The target is a bacterial HEPN domain-containing protein.

Target sequence: MKFDDRYFSKFNFTEEQIDKNFKNALKDLNIAKKDKFLEVKFSYVYTAFIKAGIALLSVYQVKIKSMPGHHFKIIEKIAQILKDDSVLTLGNIMRSKRNLDFYAGGVEVTEKECSEFIKFTEKVFTKIKNIIYG

Starting binder: SELRRRAREIVRKARPDASERAVDGAVDLLVRYARRRGYEDEPDEDLLDDLVDMADPAYPVYEERNGQ

Predicted starting complex, target first:
Amino acid sequence: MKFDDRYFSKFNFTEEQIDKNFKNALKDLNIAKKDKFLEVKFSYVYTAFIKAGIALLSVYQVKIKSMPGHHFKIIEKIAQILKDDSVLTLGNIMRSKRNLDFYAGGVEVTEKECSEFIKFTEKVFTKIKNIIYG
Amino acid sequence: SELRRRAREIVRKARPDASERAVDGAVDLLVRYARRRGYEDEPDEDLLDDLVDMADPAYPVYEERNGQ
């Protein structure tokens, strides 16, 4: 697995640090599931998904560089590692909707779409959990 | 505010040749996004990571909203 060093750097993660990264992602996913406001739910399902990707990268002893566009690179790597093209498609849909909310002044995510994003993200969490612990 | 200061740093790094007016407008948008998420003046690292990705120059639309 190759990591473009413009976006990724080598970093020595302990098992404890990897576990913490995954649990930070879980915290955001739980917020997304428990909250009642659609905008909050969508914001946290997206950040949960990205943090789960960061946890997955830490298994490979790789740290993402914080720079414009780095979420796209995280999404791309999750899809490659999990061999799951739906990650690229749905992950980028979520990223695009977050950015359009920024420019359009409102969240255009329906309750049904948000529920589907949560279900999708839960499936990604299961796959990542199996790689980290399994 | 610290939020606004950090947002300005993010925008300047992403767009080093942007005019002061373009920077100010982009900062205004990032701060508004942060406030919608419940942040007032103090960002945390999670917010700042999100703002860095939002400052992606591949999204030129915020410059148009900004400049006019």
């Amino acid at each position: 697995m190759k990591f473009d060093d413009r976006y990724f750097s080598k970093f020595n993660f302990t098992e404890e640090q990897i576990d913490k990264n995954f649990k930070n992602a879980l915290k955001d996913l739980n917020i997304a599931k428990k909250d009642k406001f659609l905008e909050v739910k969508f914001s946290y399902v997206y950040t949960a998904f990205i943090k789960a990707g960061i946890a997955l990268l830490s298994v490979y002893q790789v740290k993402i560089k914080s720079m414009p566009g780095h979420h796209f690179k995280i999404i791309e790597k999750i899809a490659q590692i999990l061999k799951d093209d739906s990650v690229l498609t749905l992950g980028n849909i979520m990223r695009s909707k977050r950015n359009l909310d920024f420019y359009a002044g409102g969240v255009e995510v329906t309750e049904k779409e948000c529920s589907e994003f949560i279900k999708f993200t839960e499936k990604v969490f299961t796959k990542i959990k199996n790689i980290i612990y399994g | 505010s610290e939020l606004r200061r950090r947002a300005r740093e993010i925008v300047r790094k992403a767009r080093p040749d942007a005019s002061e007016r373009a920077v100010d407008g982009a900062v205004d948008l990032l701060v508004r996004y942060a406030r919608r998420r419940g942040y007032e003046d103090e960002p945390d690292e999670d917010l700042l990571d999100d703002l860095v990705d939002m400052a992606d120059p591949a999204y030129p639309v915020y410059e148009e909203r900004n400049g006019q």

All structures and binding outcomes here come from computation rather than experiment.

## Position 57

The first design swaps binder proline 57 to aspartate in helix 3, where the proline only grazes target Pro68. The result is a predicted gain, and it becomes the running best. Asp57 forms a salt bridge with target Arg95, which binder Asp56 gives up, and a hydrogen bond to target Asn99. These bonds probably help, as may removing a proline from a helix.

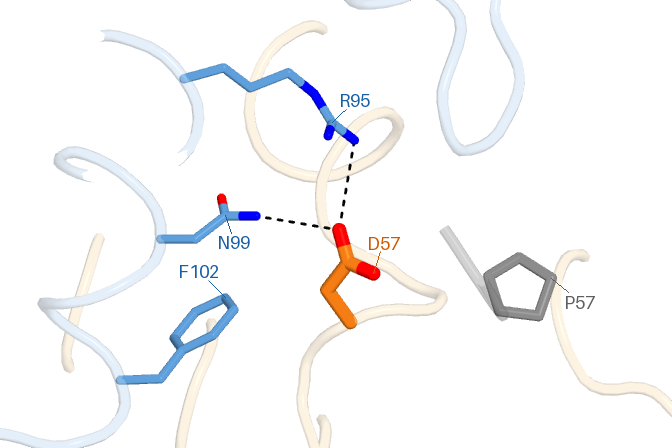
Proline 57 to aspartate, overlaid on the new pose, with the old side chain gray, the new one orange and target Arg95, Asn99 and Phe102 blue. These views use one predicted model apiece and draw its polar contacts as dashes; the text follows the consensus of the predictions, so the two can differ.

## Position 50

Binder aspartate 50 to methionine replaces a helix 3 residue that pairs with target Arg98. This design ranks higher, and the swap is kept. Met50 lies against target Tyr46, His71 and Arg98, suggesting that a flexible nonpolar chain suits this spot better than a salt bridge.

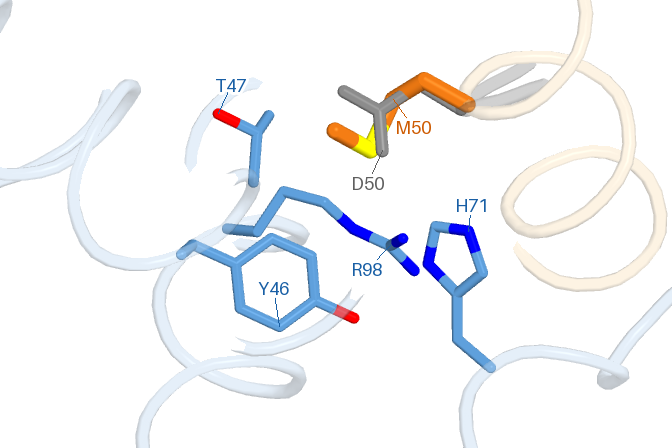
Aspartate 50 to methionine, with target Tyr46, Thr47, His71 and Arg98.

## Position 53

Next comes binder aspartate 53 to asparagine. This helix 3 aspartate hydrogen-bonds to the backbone of target Gly69, His70 and His71 and forms salt bridges with target Arg95 and Arg98. The predicted loss is large. The variant has no reliable pose, and since asparagine is similar in size, the missing charge is the likely cause.

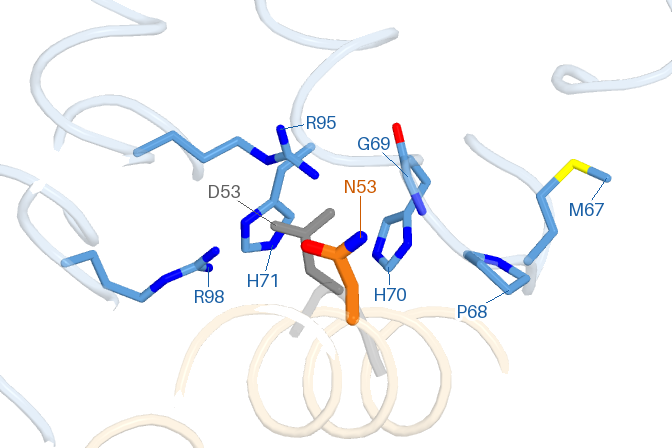
Aspartate 53 to asparagine, with target Gly69, His70, His71, Arg95 and Arg98.

## Position 39

Binder tyrosine 39 to phenylalanine alters a loop residue with no lasting target contact. The ranking holds about level, and tyrosine stays. Phenylalanine does not engage the target either, so the hydroxyl appears unimportant.

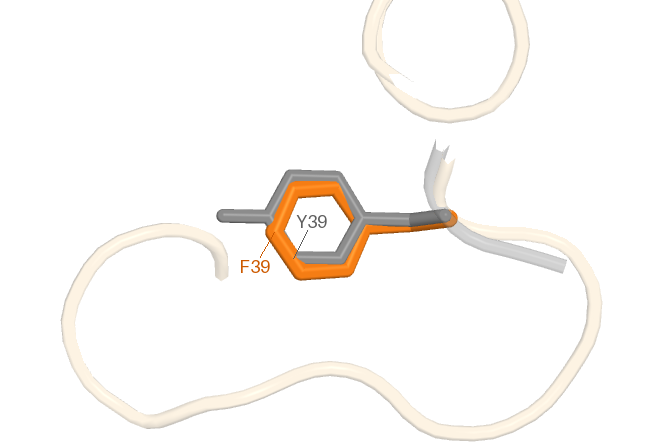
Tyrosine 39 to phenylalanine, with no target residue close enough to draw.

## Positions 21, 60 and 61

This design combines binder arginine 21 to glutamate in helix 2 with proline 60 to aspartate and valine 61 to glutamate in helix 3. Only the valine has a steady partner, target Tyr103. Together they give a predicted gain, and all are carried forward.

Glu61 rests against target Phe102 and Tyr103 and hydrogen-bonds to the latter, while Glu21 and Asp60 stay off the interface. Binder Arg36 gains bonds to the backbone of target Tyr103 and Ala104, and binder Leu30 loses its packing against target Phe102. Glu61 plausibly contributes, but the swaps cannot be credited separately.

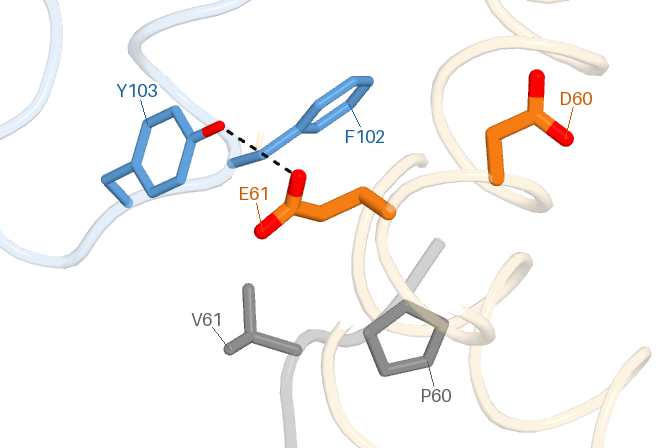
Valine 61 to glutamate and proline 60 to aspartate, overlaid on the new pose, with target Phe102 and Tyr103.

## Position 36

In helix 2, the swap is binder arginine 36 to valine. The arginine forms a salt bridge with target Asp101 and bonds to the target backbone at Asp101, Tyr103 and Ala104. The design ranks far lower than the running best. Valine makes no steady contact, and binder Arg32 loses its bond to the backbone of target Phe102. A short nonpolar group presumably cannot replace arginine's reach and charge.

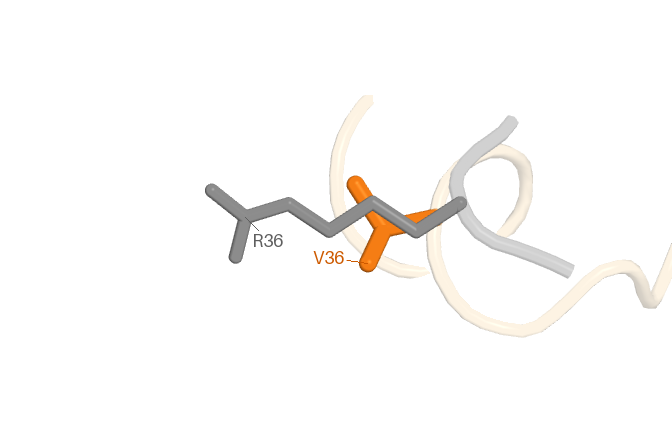
Arginine 36 to valine, overlaid on the new pose, with no target residue in drawing range.

## Positions 30, 37 and 61

The binder swaps are leucine 30 to tyrosine, arginine 37 to proline and glutamate 61 to methionine. Leu30 brushes target Phe102, Arg37 pairs with target Asp101, and Glu61 contacts target Phe102 and Tyr103. A large predicted loss follows, with no dependable placement of the binder. Proline may distort helix 2 besides removing a salt bridge, though its effect is not isolated.

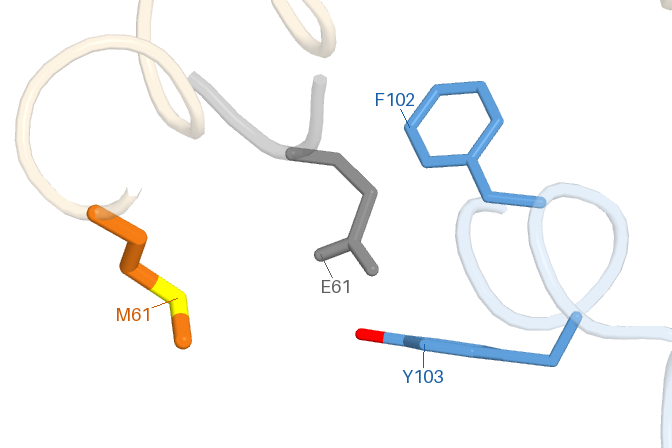
Glutamate 61 to methionine, overlaid on the earlier pose, with target Phe102 and Tyr103.

## Positions 30, 32 and 65

Here the binder takes leucine 30 to tryptophan, arginine 32 to phenylalanine and arginine 65 to phenylalanine. The leucine lightly touches target Phe102, whose backbone bonds to the arginines. This combination ranks far lower, and its binding mode is uncertain. Aromatic bulk or lost hydrogen bonds could be responsible.

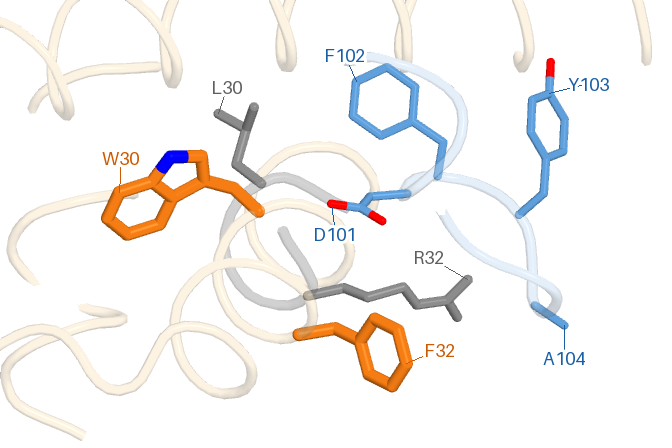
Arginine 32 to phenylalanine and leucine 30 to tryptophan, overlaid on the earlier pose, with target Asp101 through Ala104.

## Position 55

Binder alanine 55 to isoleucine changes a helix 3 residue that just reaches target Pro68. It brings a large predicted loss. No convincing complex emerges, perhaps because a larger, branched side chain does not fit here.

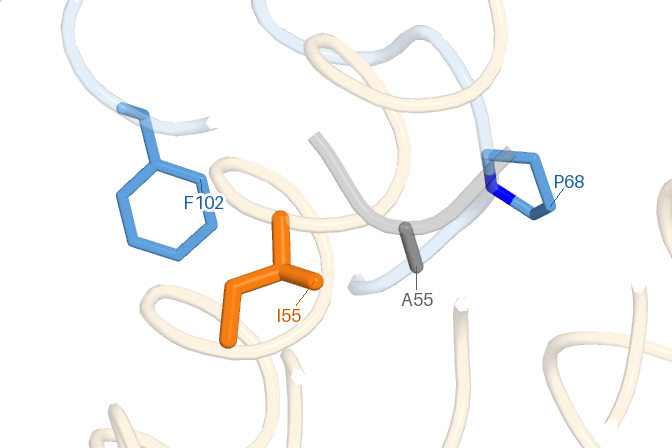
Alanine 55 to isoleucine, with target Pro68 and Phe102.

## Position 65

Late in helix 3, binder arginine 65 to glutamate replaces a hydrogen-bond donor to the backbone of target Phe102. The prediction is essentially unchanged, so arginine remains. Glu65 has no steady contact, and binder Arg36 trades some backbone bonds for a salt bridge with target Glu39. The bond from Arg65 seems dispensable.

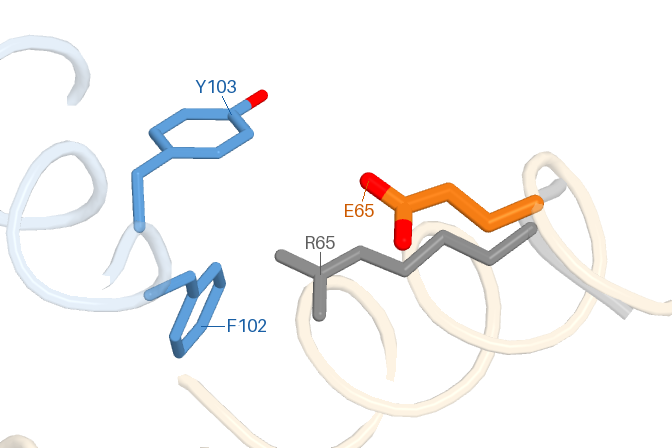
Arginine 65 to glutamate, with target Phe102 and Tyr103.

## Positions 29, 54 and 61

This design joins binder leucine 29 to isoleucine, methionine 54 to leucine and glutamate 61 to alanine. All the old residues touch target Phe102, while Met54 also meets target Arg98 and Glu61 bonds to target Tyr103. It ranks lower. The new side chains keep their packing partners, but the Glu61 hydrogen bond disappears, along with some bonds from binder Arg32 and Arg36 to the target backbone. That thinner polar network may explain the loss, which cannot be assigned to one swap.

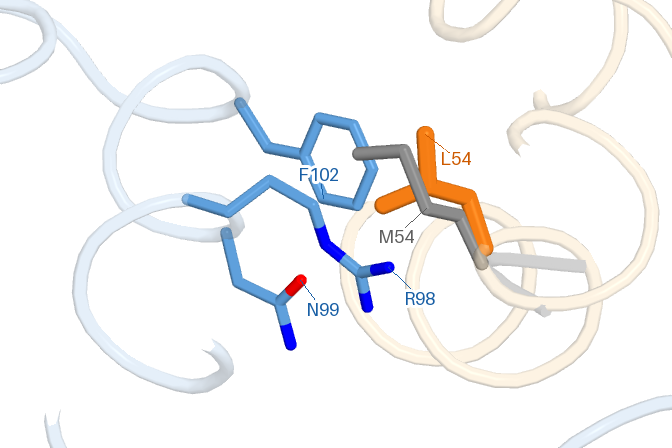
Methionine 54 to leucine, with target Arg98, Asn99 and Phe102.

## Position 56

Binder aspartate 56 to phenylalanine alters a helix 3 residue lying against target Pro68. The design falls far below the running best and cannot be placed with confidence. The ring may crowd the target loop, although the contacts do not settle this.

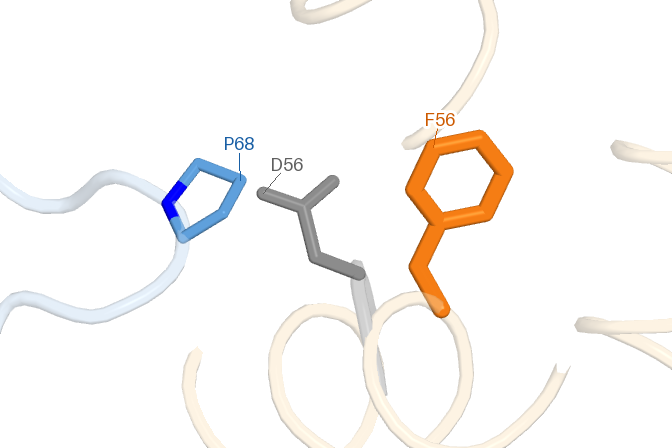
Aspartate 56 to phenylalanine, overlaid on the earlier pose, with target Pro68.

## Position 53 again

Binder aspartate 53 to glutamate revisits the residue that engages target Gly69 through His71, Arg95 and Arg98. It ranks about the same, and aspartate is retained. Glu53 keeps the salt bridges despite rearranged backbone bonds. Set beside asparagine, this suggests that charge matters more than exact length.

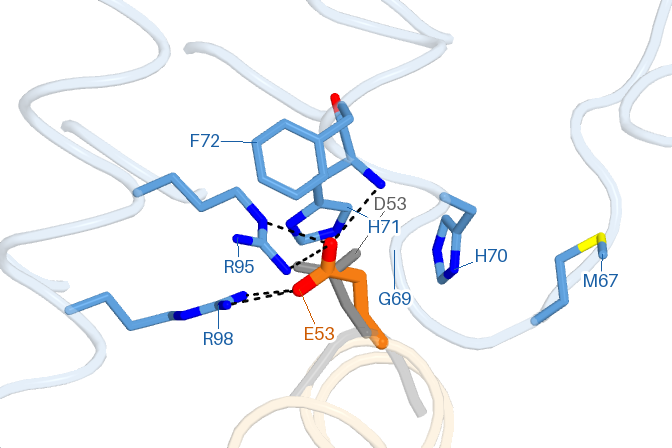
Aspartate 53 to glutamate, with target Gly69, His70, His71, Arg95 and Arg98.

## Position 58

Binder alanine 58 to serine adds a hydroxyl where helix 3 meets target Phe102. There is no clear predicted gain or loss, and alanine stays. Serine keeps the contact, probably because it is also small.

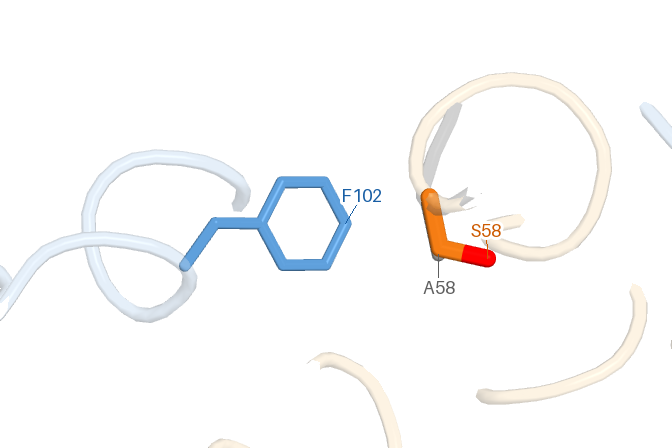
Alanine 58 to serine, with target Phe102.

## Position 36 again

The swap is binder arginine 36 to tyrosine, at the residue that holds target Asp101 and nearby backbone. The outcome is a large predicted loss. Tyrosine finds no steady partner, and binder Arg32 and Arg65 lose their bonds to the backbone of target Phe102. As with valine, arginine's charge and hydrogen bonds are probably missed, and size does not compensate.

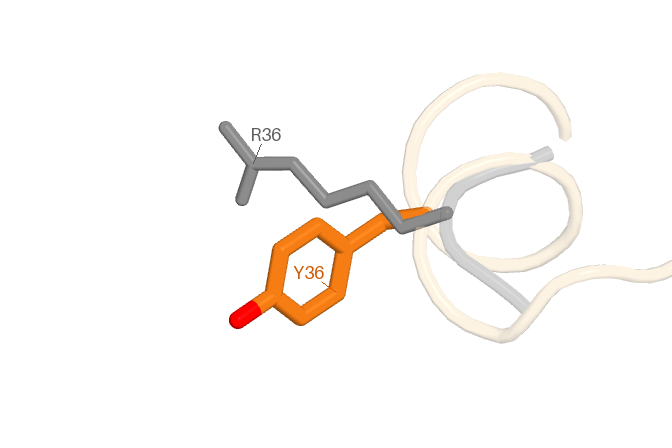
Arginine 36 to tyrosine, overlaid on the new pose, with no target residue near enough to draw.

## Position 58 again

Binder alanine 58 to glutamine lengthens the side chain facing target Phe102. This design ranks lower. Gln58 only skims target Asn99, and binder Leu29 and Arg32 lose contacts with target Phe102. Since serine is tolerated, size is a likelier problem than polarity.

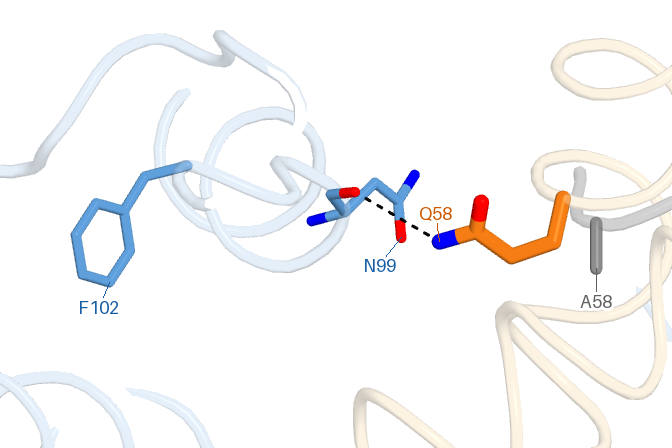
Alanine 58 to glutamine, with target Asn99 and Phe102.

## Position 61

Binder glutamate 61 to glutamine neutralizes a residue touching target Phe102 and Tyr103. The ranking hardly moves, leaving glutamate in place. Glutamine preserves the packing and the hydrogen bond to target Tyr103, so the charge appears unnecessary.

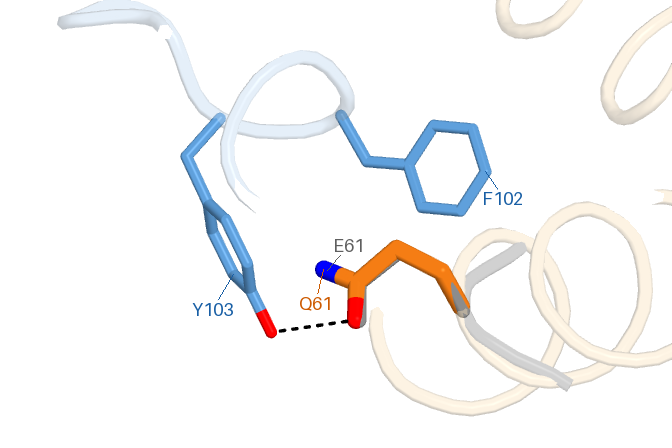
Glutamate 61 to glutamine, with target Phe102 and Tyr103.

## What the target favors

The best design overall carries arginine 21 to glutamate, aspartate 50 to methionine, proline 57 to aspartate, proline 60 to aspartate and valine 61 to glutamate. It ranks far higher than the start, with a confidently predicted interface.

Final binder: SELRRRAREIVRKARPDASEEAVDGAVDLLVRYARRRGYEDEPDEDLLDMLVDMADDAYDEYEERNGQ

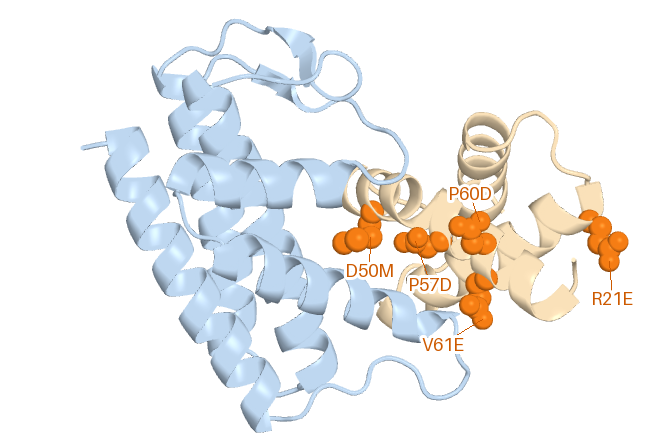
The final complex, with the target pale blue, the binder pale orange and side chains that differ from the start as orange spheres.

The predictions favor acidic residues at binder positions 53 and 57, facing target Arg95 and Arg98, and arginine at binder position 36, reaching target Asp101 and nearby backbone. They prefer methionine to aspartate at binder position 50, beside target Tyr46 and His71. Around target Phe102 and Tyr103, the favored binder keeps nonpolar Leu29 and Met54, a small residue at 58, and glutamate or glutamine at 61.

The predictions disfavor neutralizing binder position 53, replacing Arg36 with valine or tyrosine, and adding bulk at 55, 56 or 58. Combinations that bring proline or extra aromatic rings into helix 2 also rank far lower, though the individual causes remain unresolved.